# Binder substitutions at the interface with a DUF7079 protein

The target was a DUF7079 domain-containing protein from Alcaligenaceae.

Target sequence: MTGRPTDRELVIILSEIFLDTETDYAYLVRATRDVDLPYLETALLEWVAPVLWSAYFATAPEWAGYDPDWLWQEAQAKIMQAEDAGACMKRWLVLRRKMLAWLLKETWSEFLAAREAMPPSASAV

Starting binder sequence: MEKIKEILADLKESYGKTFTVEETEDGFDVEFEFTAEDEDGEEYYFDYELDLDFDDDGMEEKFFQFFKDVDEAFEYLYDNNLTFLPKN

Modelled complex:
């Protein structure tokens, strides 16, 4: 794995959190090693989770993987909404991010623990 | 429960009279009510209500669903070029 993932690749990587399978934190850490934590957290909470958070409570769980083109298109829509947001929408987006951070706090904590435990040069092989 | 109370307080501070929260004996009655206006001045009405009960095993799911419904309303405003009209 070379360099930092593209935003499209990052969205696809993070979508694995929302599958009805056990989350592979070692993979997530390895795939995102070159992404700084604030950027990564923003991608999770503002780009991916708003698209996929209904799956977190879904009665029809997804375990086969999300269609990458659909997922990227939906994530791009979230990015554009935030860029174009007026004052009212911006306030809502701050609260939505806070709510999603609460929903995902255990997942994020597990990811941080796994990232802290990974050797610093594993991706430089 | 304490995180839900924090988020409700943030909503009340952010939206004033558009967002109402009333504490009940068993939980909270919550309402997010507003109008929006299109380019021609046509008004659209939105009203989202939730009764939270502290003893309800599904309380958190209901709270997240309420939040998701309001998020979809904001997406609808964006997609249709509607302007949010807050209550004063």
């Amino acid at each position: 794995m070379t360099g930092r993932p593209t935003d499209r690749e990052l969205v696809i990587i993070l979508s694995e959190i929302f599958l009805d399978t056990e989350t592979d934190y070692a993979y997530l850490v390895r795939a995102t090693r070159d992404v700084d934590l604030p950027y990564l957290e923003t991608a999770l909470l503002e780009w991916v989770a708003p698209v996929l958070w209904s799956a977190y409570f879904a009665t029809a769980p997804e375990w086969a993987g999300y269609d990458p083109d659909w997922l990227w298109q939906e994530a791009q829509a979230k990015i554009m909404q935030a860029e174009d947001a007026g004052a009212c929408m911006k306030r809502w987006l701050v609260l939505r991010r806070k709510m999603l951070a609460w929903l995902l706090k255990e997942t994020w904590s597990e990811f941080l623990a796994a990232r802290e435990a990974m050797p610093p040069s594993a991706s430089a092989v | 429960m304490e995180k839900i109370k924090e988020i409700l307080a943030d909503l009340k501070e952010s939206y004033g009279k558009t967002f109402t929260v009333e504490e009940t004996e068993d939980g909270f009655d919550v309402e997010f009510e507003f109008t929006a206006e299109d380019e021609d001045g046509e008004e659209y009405y939105f009203d989202y209500e939730l009764d939270l009960d502290f003893d309800d095993d599904g309380m958190e799911e209901k709270f997240f669903q309420f939040f998701k419904d309001v998020d979809e309303a904001f997406e609808y405003l964006y997609d249709n070029n509607l302007t949010f009209l807050p209550k004063n």

All structures and binding effects were predicted from computer-generated interfaces, and none was measured.

## Helix 1 and the adjoining face of helix 2

The first variant combined binder substitutions L11I and D57E, and predicted affinity increased over the starting design. In helix 1, I11 kept leucine's contact with target L95 but no longer reached W92, while loop position 57 had no steady target contact in either form. Elsewhere, binder E75 gained a salt bridge to target R96, which may have helped, and binder Y78 lost its interactions with target D84. This variant became the reference.

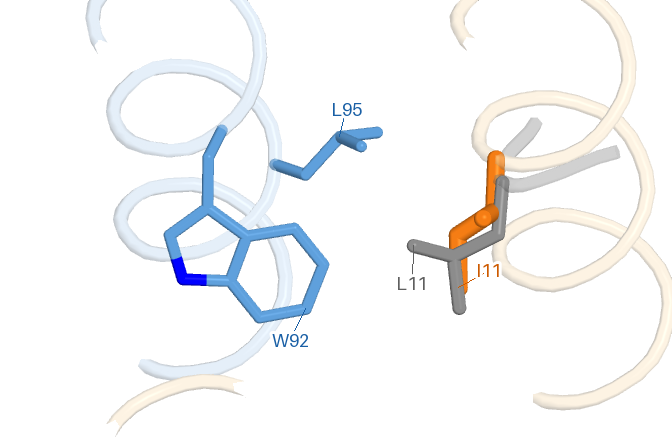
L11I is shown beside target W92 and L95, with the old side chain in gray, the new one in orange and target residues in blue. Dashes in these pictures mark polar contacts in a single prediction; some don't hold up in repeat predictions, and the text doesn't count them.

Adding K3E, A9L, S14A and F64I raised predicted affinity. E3 stayed against target W102 and formed a salt bridge with K105, a plausible benefit of reversing its charge. I64 retained target F57, W102 and L103 but lost M99. A14 only grazed target R91 and L95, and L9 had no steady partner. Their contributions could not be separated, and all four were carried into the new reference.

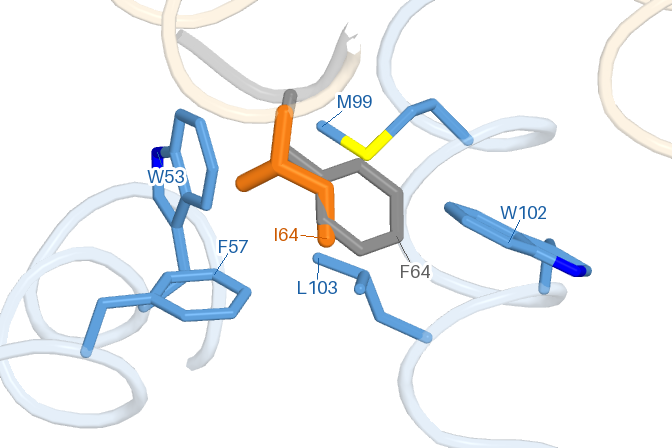
F64I is shown with target W53, F57, M99, W102 and L103.

With Y15F, F32M, F67I and K68Q, predicted affinity was lower than for the reference. Lacking the tyrosine hydroxyl, F15 lost the hydrogen bonds to the target backbone at C88 and W92, although its ring still met W92 and L95. I67 lost target R96, Q68 lost target S54, and position 32 gave up a marginal contact. Any of these losses could have contributed, and the substitutions were discarded.

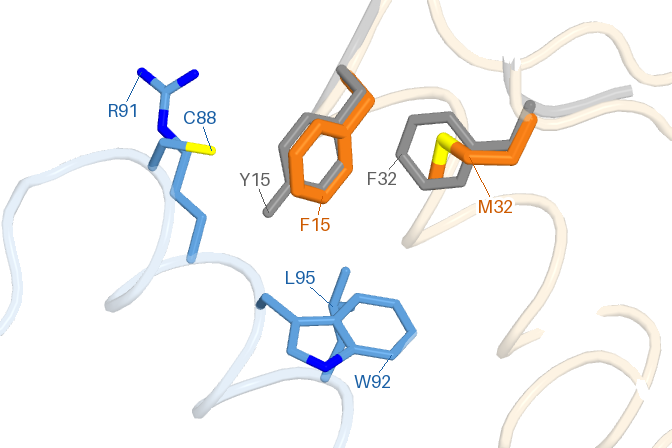
Y15F and F32M appear with target C88, R91, W92 and L95.

Y15M with E75M caused a large decrease in predicted affinity. M15 lay against target R91 and L95 without tyrosine's backbone hydrogen bonds. M75 touched target M89 but gave up the salt bridges to K78 and R96 and the hydrogen bond to Q81. New nonpolar contacts apparently did not replace these polar links, and the reference stood.

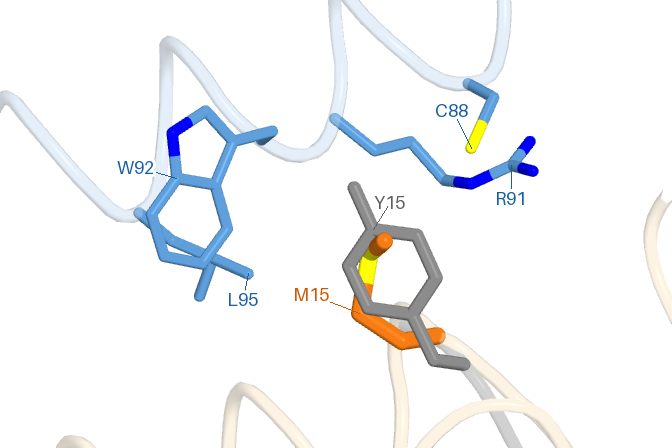
Y15M is drawn with target C88, R91, W92 and L95.

I7V and F74Q together were predicted to destabilize the complex greatly. The shorter V7 scarcely reached target M99, and polar Q74 kept target W92 but lost M89. Binder Y15 also lost its hydrogen bonds to the target backbone, suggesting that reduced hydrophobic bulk disturbed the wider fit. Neither substitution was kept.

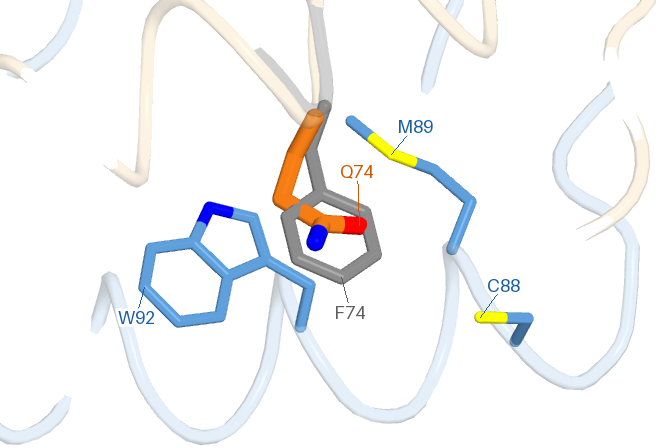
F74Q is shown beside target C88, M89 and W92.

For D10W with E60L, the predicted effect was negative. W10 rested against target K98 but could not form aspartate's salt bridge, a likely cost. L60 preserved the contact with target W102, whereas binder I64 lost its own contact with that ring. The reference was unchanged.

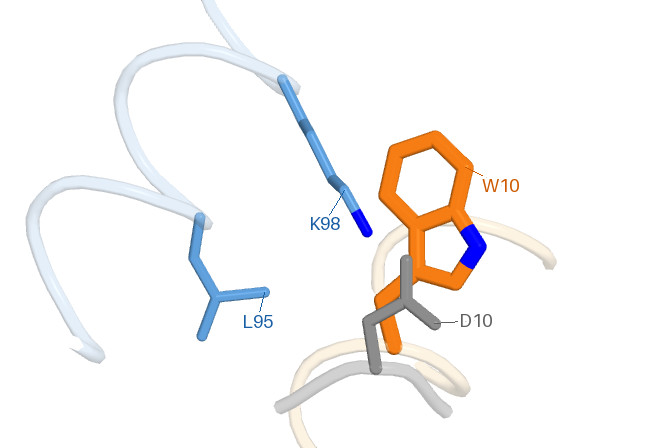
D10W appears with target L95 and K98.

## Helix 2 and the surface around target W92 and M99

The combination of E3A, A14P, F32W and F67D lowered predicted affinity sharply and was rejected. The binder could not be placed reliably, so no new contacts could be assigned. In the reference, F67 lay against target W92, R96 and M99, a largely nonpolar setting where a short carboxylate could be costly. Proline might also have distorted helix 1, and A3 could not form a salt bridge with target K105.

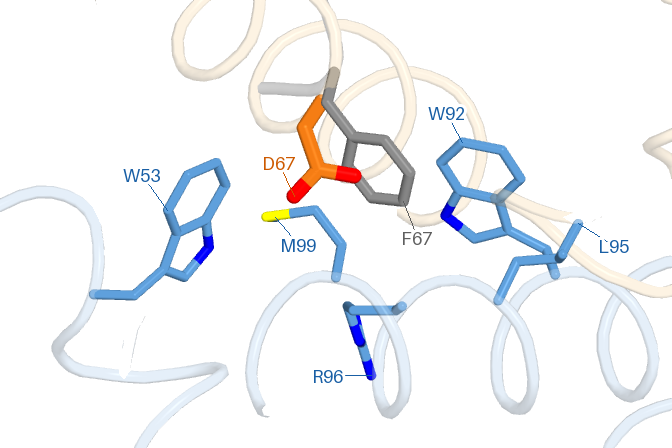
F67D is shown with target W53, W92, L95, R96 and M99, with the variant laid onto the reference pose.

Predicted affinity decreased with I7V and Y78H. V7 had no steady contact with target M99, again suggesting that valine was too short. H78 remained beside target Q81 but exchanged M89 for D84, giving up a hydrophobic partner. The pair was not retained.

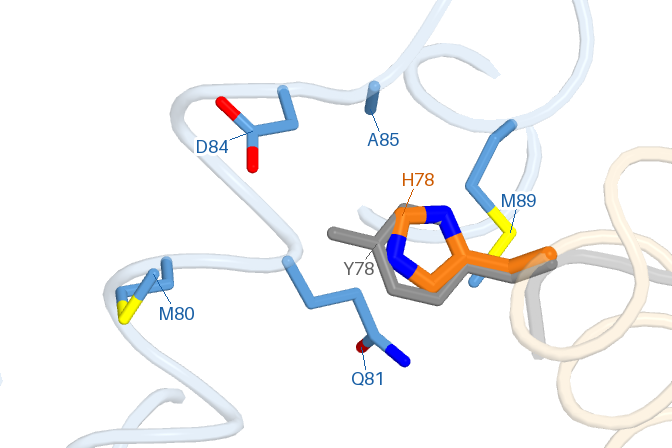
Y78H is drawn with target M80, Q81, D84, A85 and M89.

I4Y with F67D had a strongly negative predicted effect and was set aside. The binder adopted a different pose, in which position 4 moved from target W102 to C88. D67 lost phenylalanine's contacts with target W92, R96 and M99 and only brushed L95. Neither F67D variant reproduced the reference pose, which implicated aspartate without isolating it.

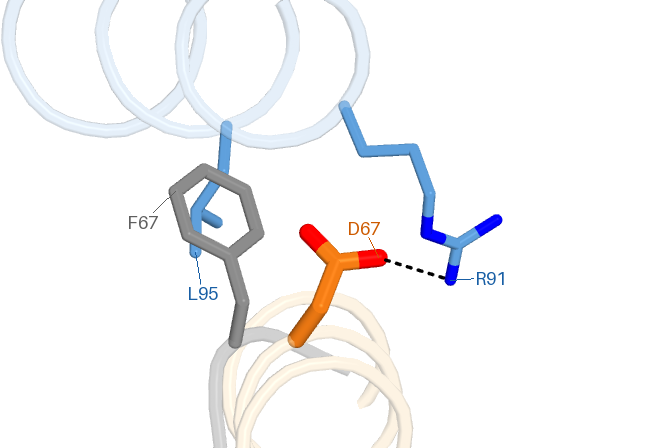
F67D appears with target R91 and L95, with the reference binder laid onto the new pose.

A variant carrying F67M, E75A, Y78D and F84Y had much lower predicted affinity. M67 retained target W92 and M99 but not R96, and A75 could no longer pair with target K78 and R96. D78 lost target Q81, while Y84 maintained the contact with target C88. Dismantling the polar links of helix 2 probably contributed, and the reference was kept.

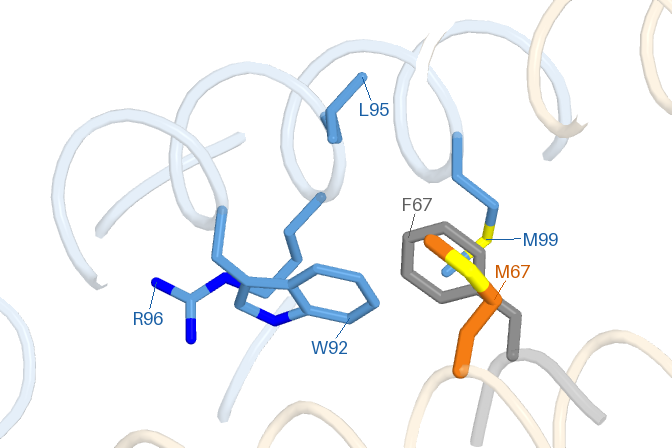
F67M is shown with target W92, L95, R96 and M99.

## The target W102 patch and neighboring contacts

D53E with I64L left predicted affinity essentially unchanged. Binder position 53, on a strand, had no steady target contact before or after. L64 kept target F57, W102 and L103 and also reached W53, suggesting that this hydrophobic patch accepted either aliphatic shape. The added contact brought no evident advantage, and the reference remained in place.

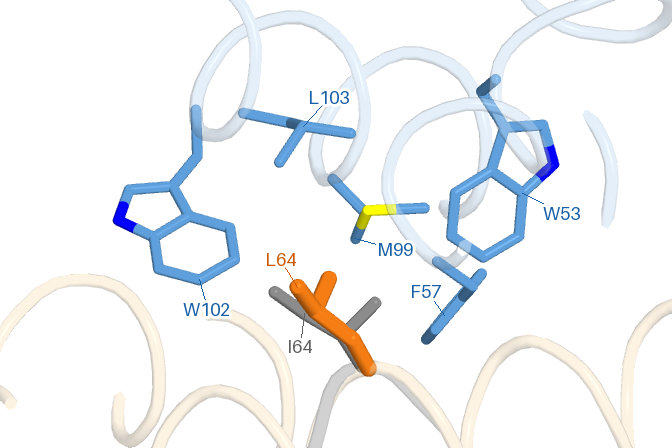
I64L is drawn with target W53, F57, M99, W102 and L103.

Pairing I64F with F67L decreased predicted affinity. The restored F64 contacted the same target residues as isoleucine, whereas L67 held only target M99 and lost W92 and R96. The contacts pointed to the missing ring at position 67 as the likelier cause, although a cost from F64 could not be excluded. Both substitutions were dropped.

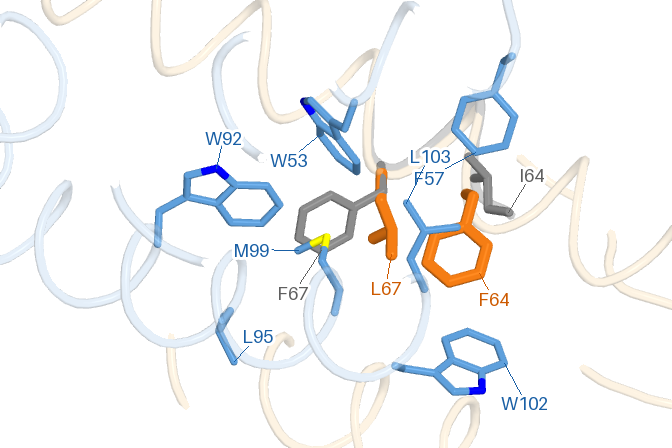
I64F and F67L appear with target F57, W92, M99, W102 and L103.

Together, E3L, D10I, F67L and V70I were predicted to destabilize the complex substantially. L3 and I10 made nonpolar contacts but forfeited the salt bridges to target K105 and K98, respectively. L67 met target W53 and M99 while losing W92 and R96, and I70 stayed against target W92. Added hydrophobicity on helix 1 seemed a poor exchange for charge pairing, and the variant was rejected.

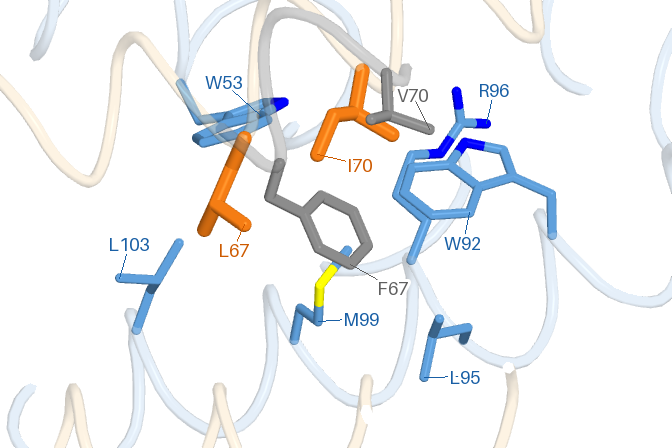
F67L and V70I are shown with target W53, W92, L95, R96, M99 and L103.

With E3D, D10S, E60D and I64N, predicted affinity was far lower. Polar N64 touched only target W53, leaving F57, W102 and L103, and D60 no longer reached target W102. D3 preserved the salt bridge to target K105, while S10 offered target K98 a hydrogen bond in place of a salt bridge. Uncovering the hydrophobic patch was a plausible cause, and the reference stood.

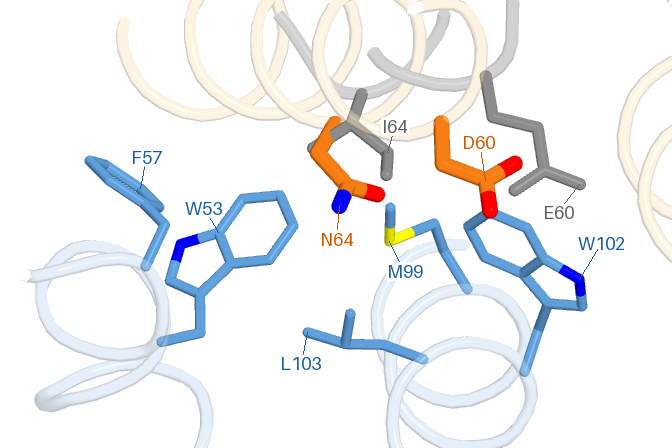
I64N and E60D are drawn with target W53, F57, M99, W102 and L103.

## The charged rim and aromatic center

E3P with E75D produced a large drop in predicted affinity. P3 still touched target W102 but lost the salt bridge to K105. The shorter D75 kept its links to target K78 and Q81 but not R96, suggesting that reach mattered as well as charge. The two effects could not be separated, and neither substitution was adopted.

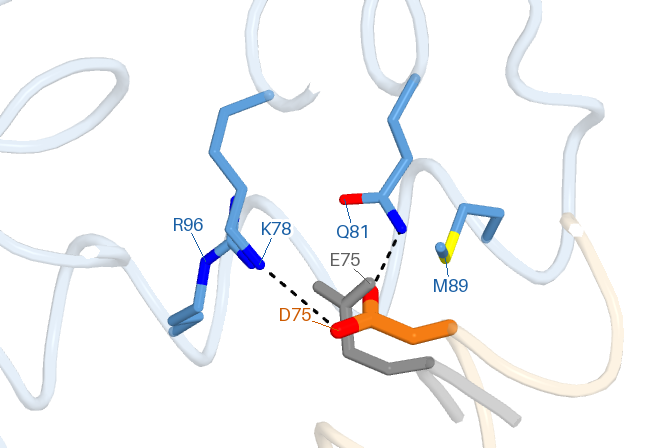
E75D appears with target K78, Q81, M89 and R96.

The predicted effect of F74L with Y78E was negative. L74 kept target W92 but lost M89, as glutamine had. E78 remained against target M89 and hydrogen-bonded to the backbone of G86, but left Q81. Binder E75 also lost its links to target Q81 and R96, so the losses may have outweighed the new bond. The reference was retained.

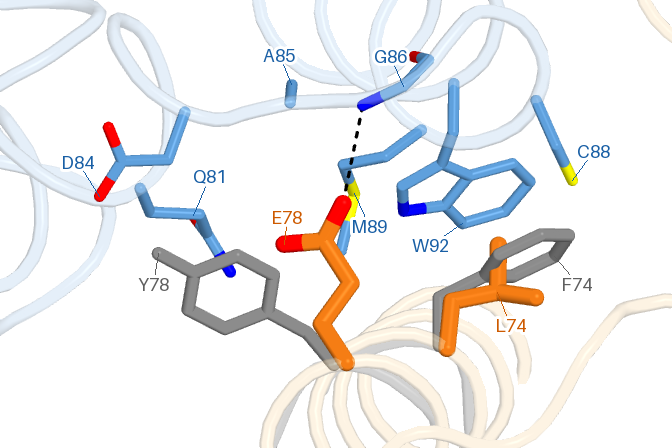
Y78E and F74L are shown with target Q81, D84, G86, M89 and W92.

D10F and F32Y together reduced predicted affinity greatly and were discarded. F10 lay against target L95 instead of pairing with K98, and Y32 lost a faint contact with target W92. The missing salt bridge fitted the other results at position 10, but the contacts did not explain the size of this decrease.

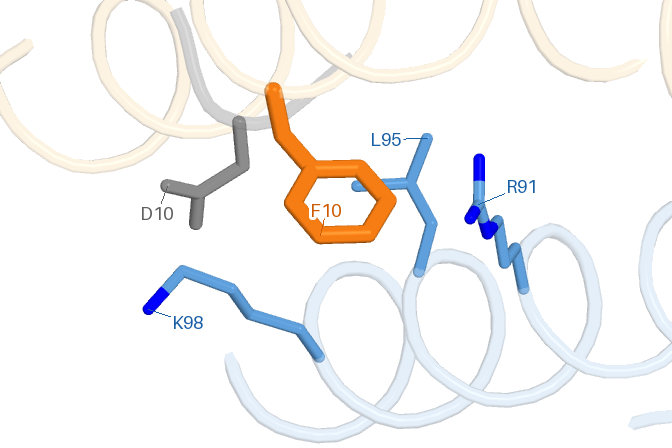
D10F is drawn with target R91, L95 and K98.

F67L with K68G was predicted to destabilize the complex. L67 again held only target M99. G68 lost lysine's contact with target S54 and hardly reached W53, and glycine may also have loosened helix 2. The reference did not change.

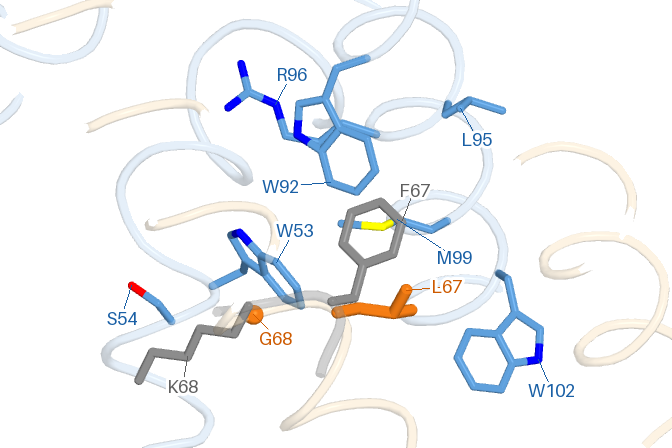
F67L and K68G appear with target W53, S54, W92, R96 and M99.

For E3D, A14Q, F67S and F84Y, predicted affinity was much lower. The small, polar S67 kept target W92 but lost R96 and M99, probably leaving the center underfilled. D3 lost the salt bridge to target K105, and binder E75 lost its links to target Q81 and R96. Contacts at positions 14 and 84 changed little. The variant was not carried forward.

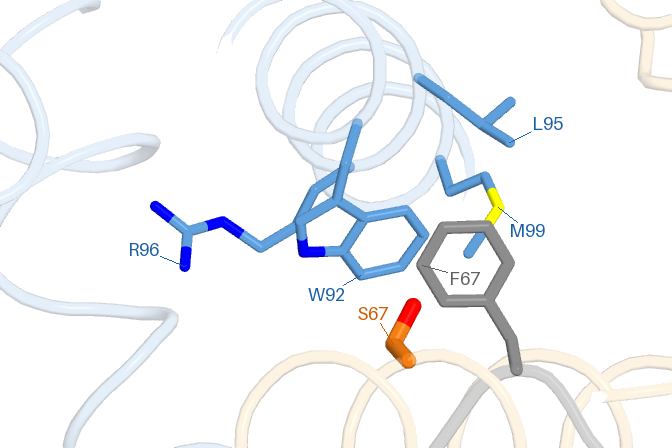
F67S is shown with target W92, L95, R96 and M99.

## The complete interface

The best design was the second variant, which carried K3E, A9L, L11I, S14A, D57E and F64I. Its predicted affinity was higher than that of the starting binder, and its interface was modelled with confidence.

Final binder sequence: MEEIKEILLDIKEAYGKTFTVEETEDGFDVEFEFTAEDEDGEEYYFDYELDLDFDDEGMEEKFIQFFKDVDEAFEYLYDNNLTFLPKN

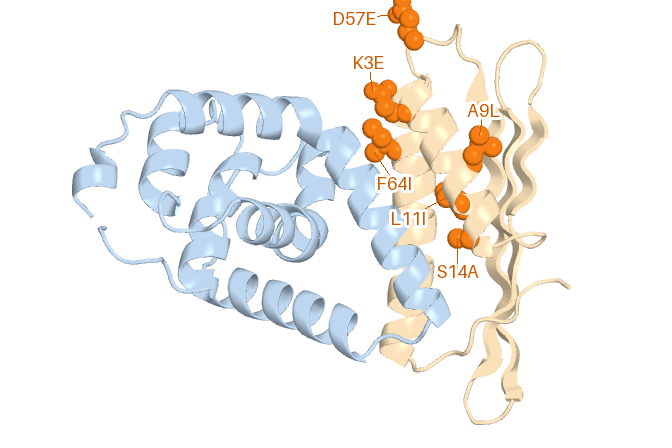
The final complex is shown with the target in pale blue, the binder in pale orange and side chains that differ from the start as orange spheres.

The predictions favored a hydrophobic center bordered by charge pairs, although every positional preference was inferred from combined substitutions. In the center, they favored binder F67 against target W92, R96 and M99, binder F74 against target M89 and W92, and binder I7 reaching target M99. Position 64 suited isoleucine or leucine over target F57, W102 and L103. Tyrosine was preferred at binder position 15, where its hydroxyl could bond to the target backbone, and at position 78, where it spanned target Q81 and M89.

Around the rim, the predictions favored acidic binder residues facing basic target residues: E3 with K105, D10 with K98, and the long side chain of E75 with K78 and R96. Binder D71 also engaged target W92 and R96 but was never varied. The changes to avoid, on these predictions, were replacing the rim acids with uncharged residues, shortening I7 or E75, placing polar side chains at positions 64 or 74, introducing proline or glycine into the contacting helices, and removing the aromatic ring at position 67, especially in exchange for aspartate.